Shaping a nanobody against a Nocardia PucR family regulator

The target is a PucR family transcriptional regulator from Nocardia, possibly a single domain of it: MEYTLARSGAARADLAAVLNPLDDQPQLAQTLELYLDTDFNQLATARALYVHRNTVTYRLSRIHELTGFDPASTAGAVQLAAARMARRIHSGHFTG

The starting binder is a 125-residue nanobody: EVQLQASGGGFVQPGGSLRLSCAASGYTFYLYAMGWFRQAPGKEREFVSAIMGFGGGRTYYADSVKGRFTISRDNSKNTVYLQMNSLRAEDTATYYCAPIVYLDDDPYNFRVLYWGQGTQVTVSS

Co-folded model of the target and the binder:
């Protein structure tokens, strides 16, 4: 692959930033975490959150709008999972 | 089975400090926001603070504790903490931790999933 560690680090930081719009949307952030952890299962996500499945469908469409990646598509879900991983690495230096 | 064990309470003089801990098990800790709540005798249980599950998670505080209390978590230990400084007599209560789910974009609009045993904090001269 063509890139250096410096480019790799910058690409990871850009990927981590994909989730920044969810910082003020706790219900969306929490919904995404459970969706990714349930292997992209909307019904299992709804059960874990104690909400109707339609609420999960709506929240996933909001996540798509805010991040630019569609959780309901395989490619989008993979990108969001990668962003979550990058976010955990990027923010791991400190916890308030 | 879900278990929530709050500890670190005790007796302290006004102006003093305490650090509460809450160890959690029986569910996927890092997926859920965690809240601290307190209940004084004869009063309803009230929100104190919350922290999101993401690394570097956003924190929220009741106005009465802002600037004095700091919530944190260690996902590797399945533990949430509450550092309480500049304690006042009004902070006397039983303190509980709980996993919460958010109902909308209001960080104060949530459902508590489980309650554990609390730890007593008593602030008196």
């Amino acid at each position: 692959m063509e890139y250096t560690l410096a480019r790799s680090g910058a690409a990871r930081a850009d990927l981590a930033a994909v989730l920044n719009p969810l910082d003020d949307q706790p219900q969306l952030a929490q919904t995404l975490e459970l969706y990714l952890d349930t292997d992209f299962n909307q019904l299992a996500t709804a059960r874990a959150l104690y909400v109707h499945r339609n609420t999960v469908t709506y929240r996933l469409s909001r996540i798509h709008e805010l991040t630019g990646f569609d959780p309901a598509s395989t490619a989008g879900a993979v990108q969001l999972a990668a962003a979550r991983m990058a976010r955990r690495i990027h923010s791991g230096h400190f916890t308030g | 089975e879900v278990q929530l064990q709050a500890s670190g309470g005790g007796f302290v003089q006004p102006g003093g400090s305490l650090r509460l801990s809450c160890a959690a098990s029986g569910y996927t800790f890092y997926l859920y926001a965690m809240g601290w709540f307190r209940q004084a005798p004869g009063k309803e249980r009230e929100f104190v603070s919350a922290i999101m599950g993401f690394g570097g998670g956003r924190t929220y505080y009741a106005d009465s504790v802002k600037g004095r209390f700091t919530i944190s978590r260690d996902n590797s230990k399945n533990t949430v903490y509450l550092q309480m400084n500049s304690l006042r007599a009004e902070d006397t209560a039983t303190y509980y931790c709980a996993p919460i789910v958010y109902l909308d974009d209001d960080p104060y609009n949530f459902r508590v999933l489980y309650w554990g045993q609390g730890t007593q904090v008593t602030v008196s001269s």

The site is mostly helical. The nanobody's CDR1 loop lies against target Glu33, Leu34, Asp37 and Arg88, CDR2 meets target Pro26, Ala29 and Glu33, and CDR3 runs past target Gln27, Gln30, Leu49, Tyr50 and Arg59. Numbering is sequential along each chain and follows no antibody scheme.

All structures and binding outcomes here are computed, with nothing measured at the bench. Each round applies script-chosen mutations to the template, the best design so far.

Round 1 makes Y102V, D104Y and R111L in CDR3. Tyr102 rests on target Pro26 and Gln27, and its backbone hydrogen-bonds to target Gln30. Asp104 only grazes the surface, while Arg111 bonds to the backbone of target Tyr50. By the model, the variant is far less likely to bind. It has no reliable pose, so the cause is unclear, though valine may cover less of the surface beneath Tyr102.

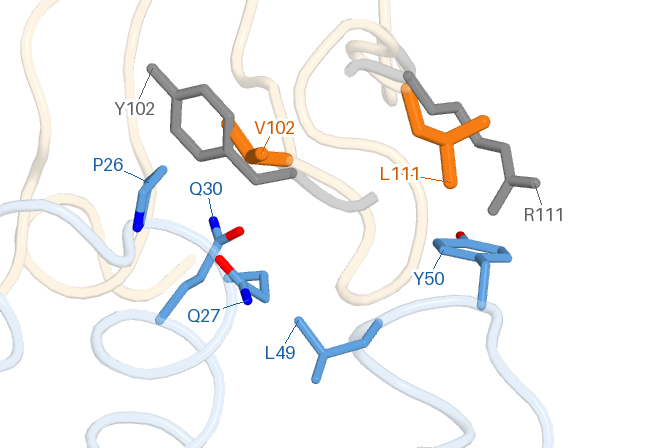
R111L and Y102V overlaid on the earlier pose, with old side chains gray, new ones orange, and target residues including Pro26, Gln27 and Tyr50 blue. Throughout, dashed lines are the polar contacts of just the one model drawn; only those that persist from model to model count as bonds in the text.

Round 2 tries Y32V in CDR1, where Tyr32 leans on target Leu34. Predicted binding becomes less likely, and the template stays. Val32 merely brushes target Gln30, although binder Phe54 picks up target Leu19. Valine is probably too short to stand in for the ring.

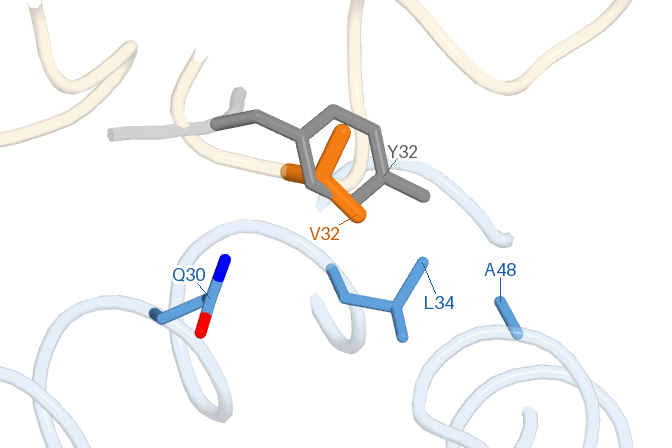
Y32V beside target Gln30, Leu34 and Ala48.

Round 3 combines Y30R in CDR1 with F54W and G57M in CDR2. Tyr30 lies against target Arg88, Phe54 covers target Ala29 and Glu33, and Gly57 has no lasting contact. The model finds this design more likely to bind, and it becomes the template. Arg30 forms a salt bridge with target Asp37. Trp54 keeps the old contacts and spreads onto target Leu19, Leu22, Leu32 and Arg84, while Met57 stays free. The charge pair and the broader ring are both plausible contributors, but neither is tested alone.

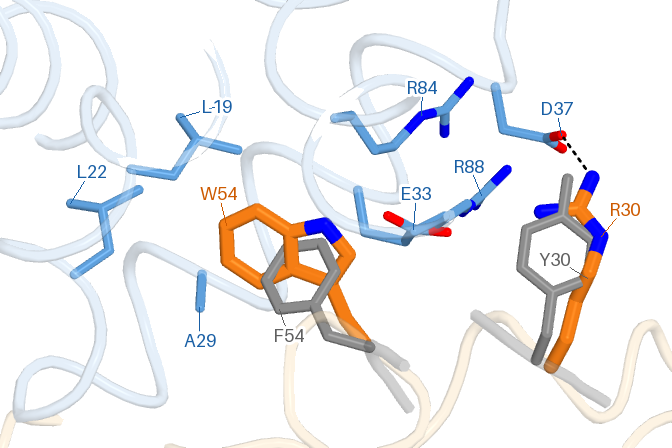
F54W and Y30R among target Leu19, Leu22, Ala29, Glu33 and Asp37.

Round 4 puts M52V and G55D into CDR2. Met52 sits on target Pro26, and Gly55 skims target Arg87 and Ser91. The pair is less likely to bind, by the model, and is dropped. The pose shifts, bringing Val52 onto target Ala29 and Gln30 and leaving Asp55 near target Glu33. Binder Arg58 moves its salt bridge from target Asp24 to Asp23, and its hydrogen bond from the backbone of target Asp23 to that of Leu22. Repulsion from target Glu33 may drive the rearrangement, as might the shorter valine.

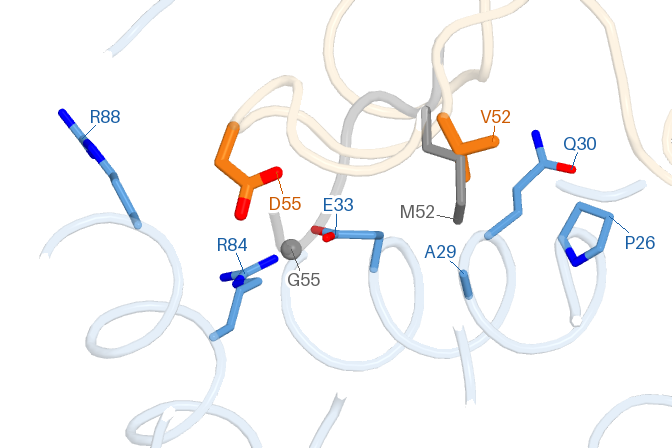
G55D and M52V near target Pro26, Ala29, Gln30 and Glu33, with the old binder overlaid on the new pose.

Round 5 brings G56H in CDR2, plus D104K and Y114G in CDR3. Gly56 lightly touches target Arg87, Asp104 grazes target Pro26 and Gln27, and Tyr114 hydrogen-bonds to target Tyr50. The computed chance of binding falls sharply. His56 and Lys104 remain peripheral, and Gly114 loses the bond. These contacts explain little of so large a drop, which may reflect altered loop shape or flexibility.

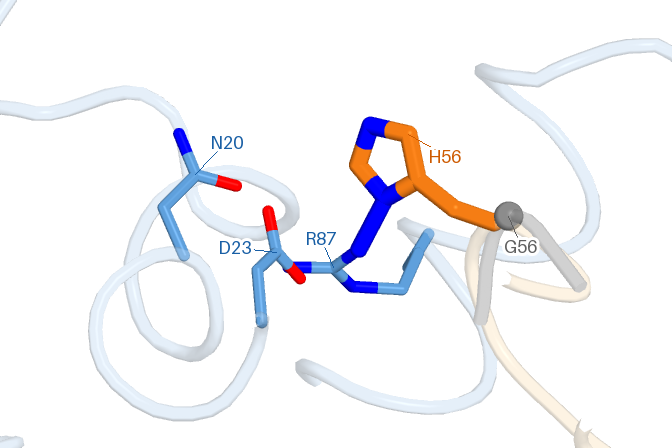
G56H near target Asn20, Asp23 and Arg87.

Round 6 pairs M52R with Y108L. Met52 rests on target Pro26, while Tyr108 in CDR3 has no steady partner. Binding is more likely, by the model, so both mutations join the template. Arg52 keeps the proline contact and hydrogen-bonds to the backbone of target Asp23, and binder Trp54 gains target Gln30. Arginine seems to offer methionine's long stem with a useful polar tip, although Leu108, still unengaged, could contribute indirectly.

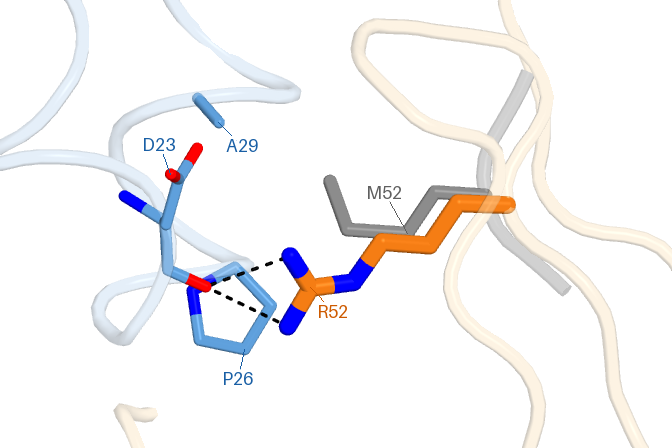
M52R beside target Asp23, Pro26 and Ala29.

Round 7 tests M57Y, where Met57 just reaches target His93. The model rates binding about as likely as before, and the template keeps methionine. Tyr57 finds no stable contact, suggesting that this position adds little to the interface.

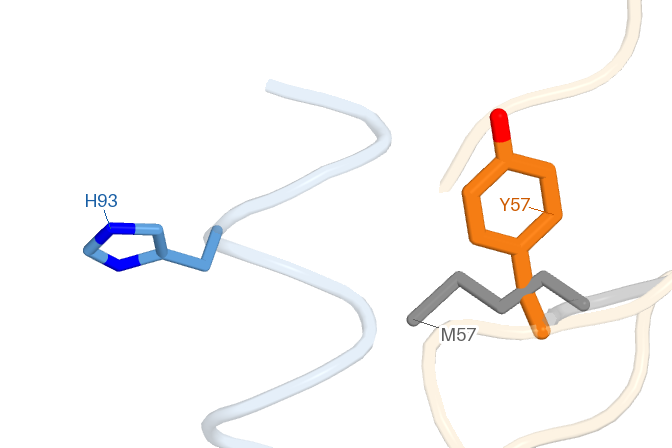
M57Y with target His93.

Round 8 introduces Y102P and D105E. Tyr102 covers target Pro26 and Gln27 and bonds through its backbone to target Gln30, while the Asp105 backbone bonds to target Gln27. The result is far less likely to bind, by the model, and no trustworthy pose emerges. Proline removes both the ring and the backbone NH and restricts the loop, a plausible cause that cannot be separated from D105E.

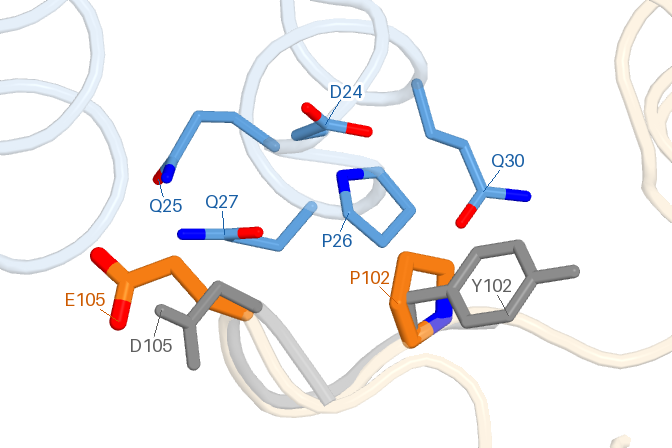
Y102P and D105E overlaid on the earlier pose, near target Pro26, Gln27 and Gln30.

Round 9 makes L103W and D104W. The Leu103 backbone hydrogen-bonds to target Arg59, and Asp104 skims target Pro26 and Gln27. Modelled binding becomes much less likely, with no dependable placement of the nanobody. Adjacent tryptophans may be too bulky for a loop whose backbone lies so close to the target.

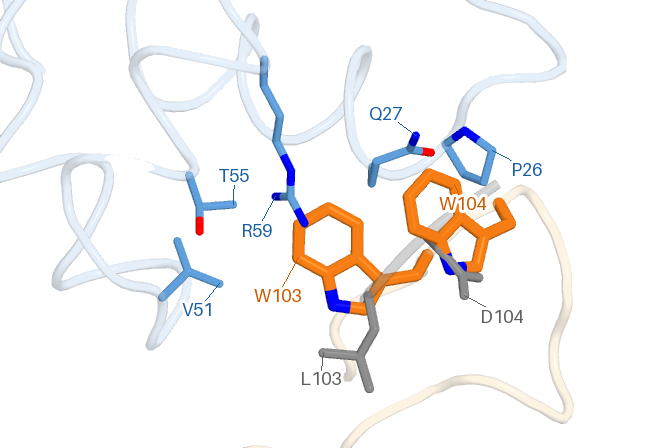
L103W and D104W overlaid on the earlier pose, near target Pro26, Gln27 and Arg59.

Round 10 changes CDR1 with R30E and Y32D. Arg30 pairs with target Asp37, despite lying near target Arg84 and Arg88, and Tyr32 now bonds to the backbone of target Ala48. The model judges the variant far less likely to bind and cannot settle its position. Glu30 would presumably repel target Asp37, and Asp32 lacks tyrosine's reach.

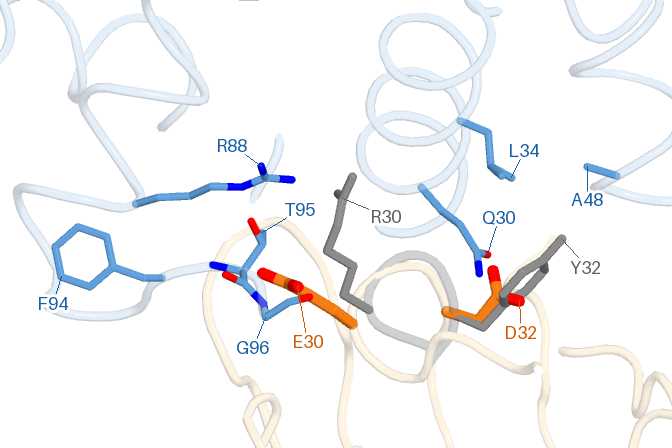
R30E and Y32D overlaid on the earlier pose, near target Leu34, Ala48 and Arg88.

Round 11 applies I100A, D104E and D105Y to CDR3. The backbones of Ile100 and Asp105 bond to target Gln30 and Gln27 respectively, while Asp104 makes only glancing contact. This version is predicted to be far less likely to bind. Ala100 keeps its bond and Glu104 stays marginal, but Tyr105 lies on target Gln25 without the bond to Gln27. That loss may matter, as may weaker support for the loop from the small alanine.

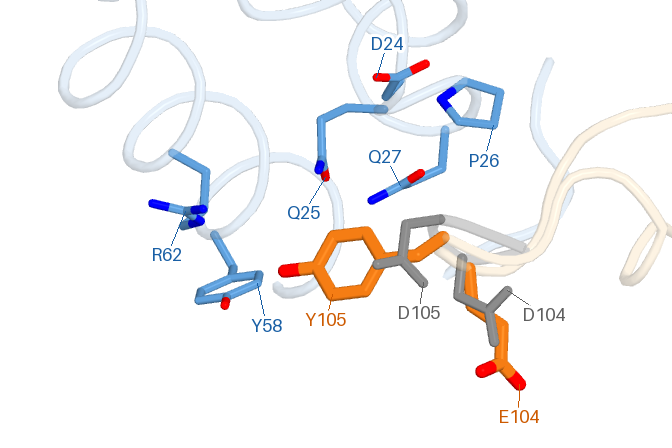
D105Y and D104E near target Gln25, Pro26 and Gln27.

Round 12 tries M34E, at a CDR1 residue with no persistent target contact. By the model, it is more likely to bind, and it becomes the template. Glu34 has no steady partner on the target either, so the contacts do not explain the gain.

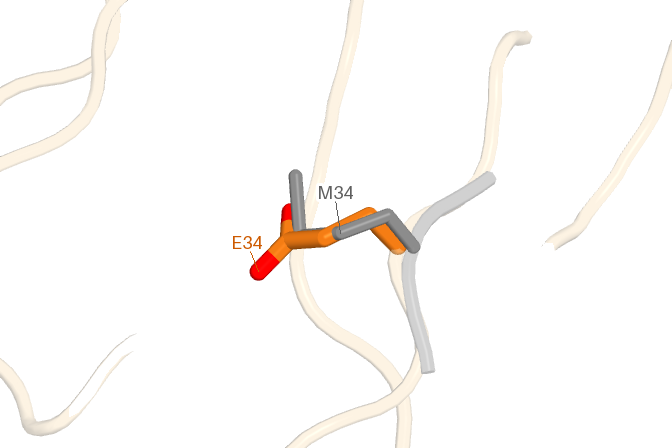
M34E, with no target residue close enough to draw.

Round 13 joins A33V in CDR1 with L103N. Ala33 brushes target Gln30, and Leu103 makes its backbone bond to target Arg59. Binding looks far less likely to the model, which gives no reliable pose. Valine may crowd its neighbours, or leucine's hydrophobic side chain may be needed to shape CDR3.

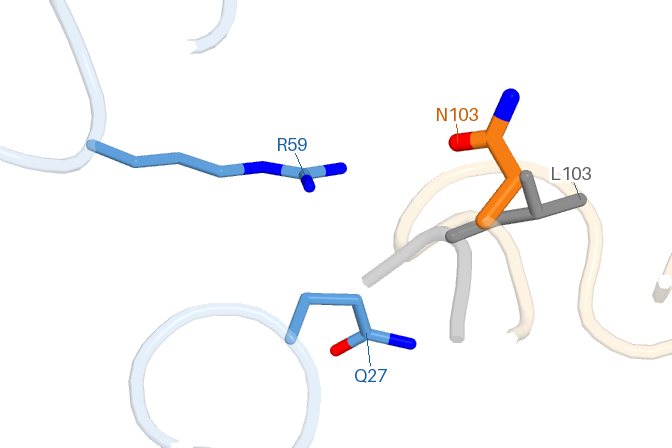
L103N near target Gln27 and Arg59.

Round 14 makes R52Y, W54F and L103H. Arg52 engages target Asp23 and Pro26, Trp54 now covers target Ala29, Gln30 and Glu33, and Leu103 bonds to target Arg59. The predicted likelihood of binding drops steeply. Tyr52 rests on target Pro26 and Ala29 but loses the hydrogen bond. Phe54 gives up target Gln30 while gaining target Leu19, Leu22 and Leu32 and a backbone bond to target Arg87. His103 keeps its bond, and binder Leu31 leaves target Glu33. The new contacts apparently fail to offset the losses, though no single mutation can be blamed.

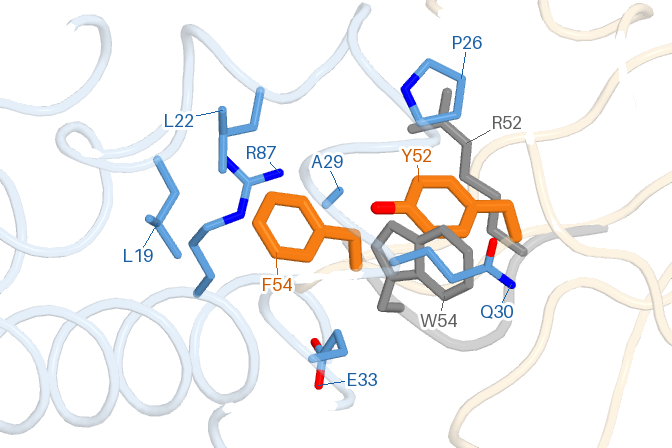
W54F and R52Y among target Leu19, Pro26, Ala29, Gln30 and Glu33.

Round 15 tests Y114S, at the tyrosine that hydrogen-bonds to target Tyr50. The design is about equally likely to bind, by the model, so the template stands. Ser114 loses the contact, while the backbone of binder Leu31 gains a bond to target Gln30. The tyrosine's bond appears dispensable, or at least replaceable.

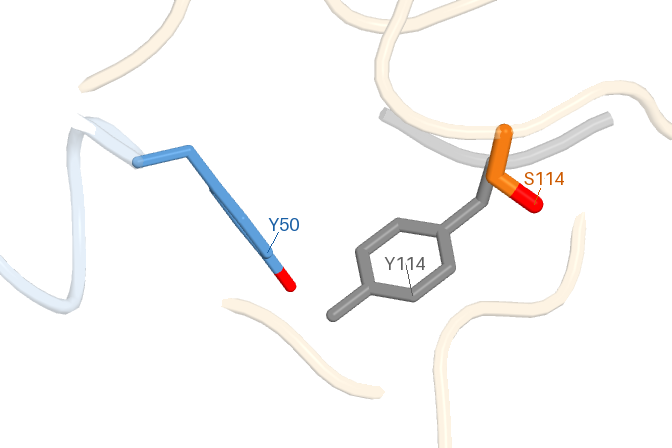
Y114S beside target Tyr50.

Round 16 combines V101T, R111S and L113V in CDR3. Val101 nestles against target Gln30 and Leu49, while target Tyr50 is grazed by binder Arg111 and covered by binder Leu113. The model finds binding far less likely. Yet Thr101 and Val113 keep their packing partners, and Ser111 gives up only a faint contact. Thr101 even adds a bond to the backbone of target Leu49, and the backbones of binder Leu31 and Tyr102 gain bonds to target Gln30 and Arg59. The contacts do not account for the drop, though burying a hydroxyl and shortening a leucine could both carry a cost.

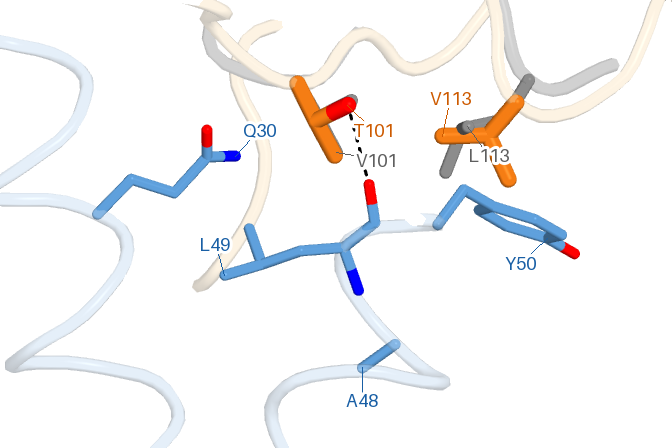
V101T and L113V near target Gln30, Leu49 and Tyr50.

The best design is the template from round 12, carrying Y30R, M34E, M52R, F54W, G57M and Y108L. By the model, it is far more likely to bind than the start, and its interface is confidently predicted.

Its sequence is: EVQLQASGGGFVQPGGSLRLSCAASGYTFRLYAEGWFRQAPGKEREFVSAIRGWGGMRTYYADSVKGRFTISRDNSKNTVYLQMNSLRAEDTATYYCAPIVYLDDDPLNFRVLYWGQGTQVTVSS

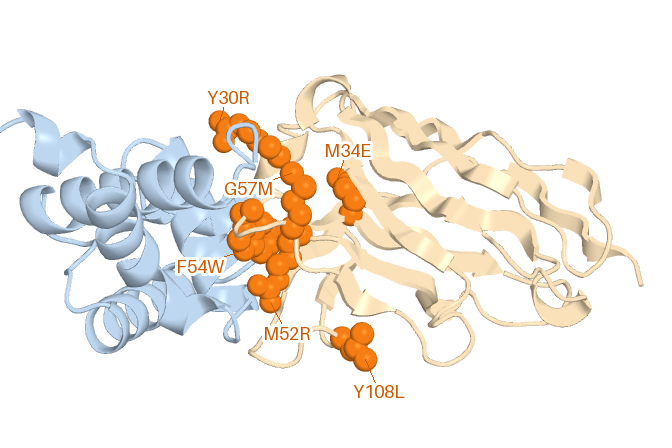
The final complex, with the target pale blue, the binder pale orange, and side chains that differ from the start as orange spheres.

Against this target, the predictions favor binder arginines facing the acidic patches: Arg30 at target Asp37, and Arg52 and Arg58 around target Asp23 and Asp24. They favor a broad aromatic at binder position 54 over target Ala29, Gln30 and Glu33, and tyrosine's reach at position 32, with binder Leu31 lying on target Leu34. The gains at positions 30, 52 and 54 come from combined mutations, so individual credit is uncertain, while binder Glu34 helps for no visible reason.

In CDR3, the predictions favor keeping Ile100 through Asp105 intact, with its backbone bonded to target Gln27, Gln30 and Arg59 and the Tyr102 ring on target Pro26. Hydrophobic side chains at binder positions 101 and 113 suit target Leu49 and Tyr50. Binder positions 57 and 114 show some tolerance. The changes to avoid, as far as these mostly combined mutations show, are acids facing target Glu33 or Asp37, short side chains at binder position 32, and remodelling the core of CDR3, even at the lightly engaged Asp104.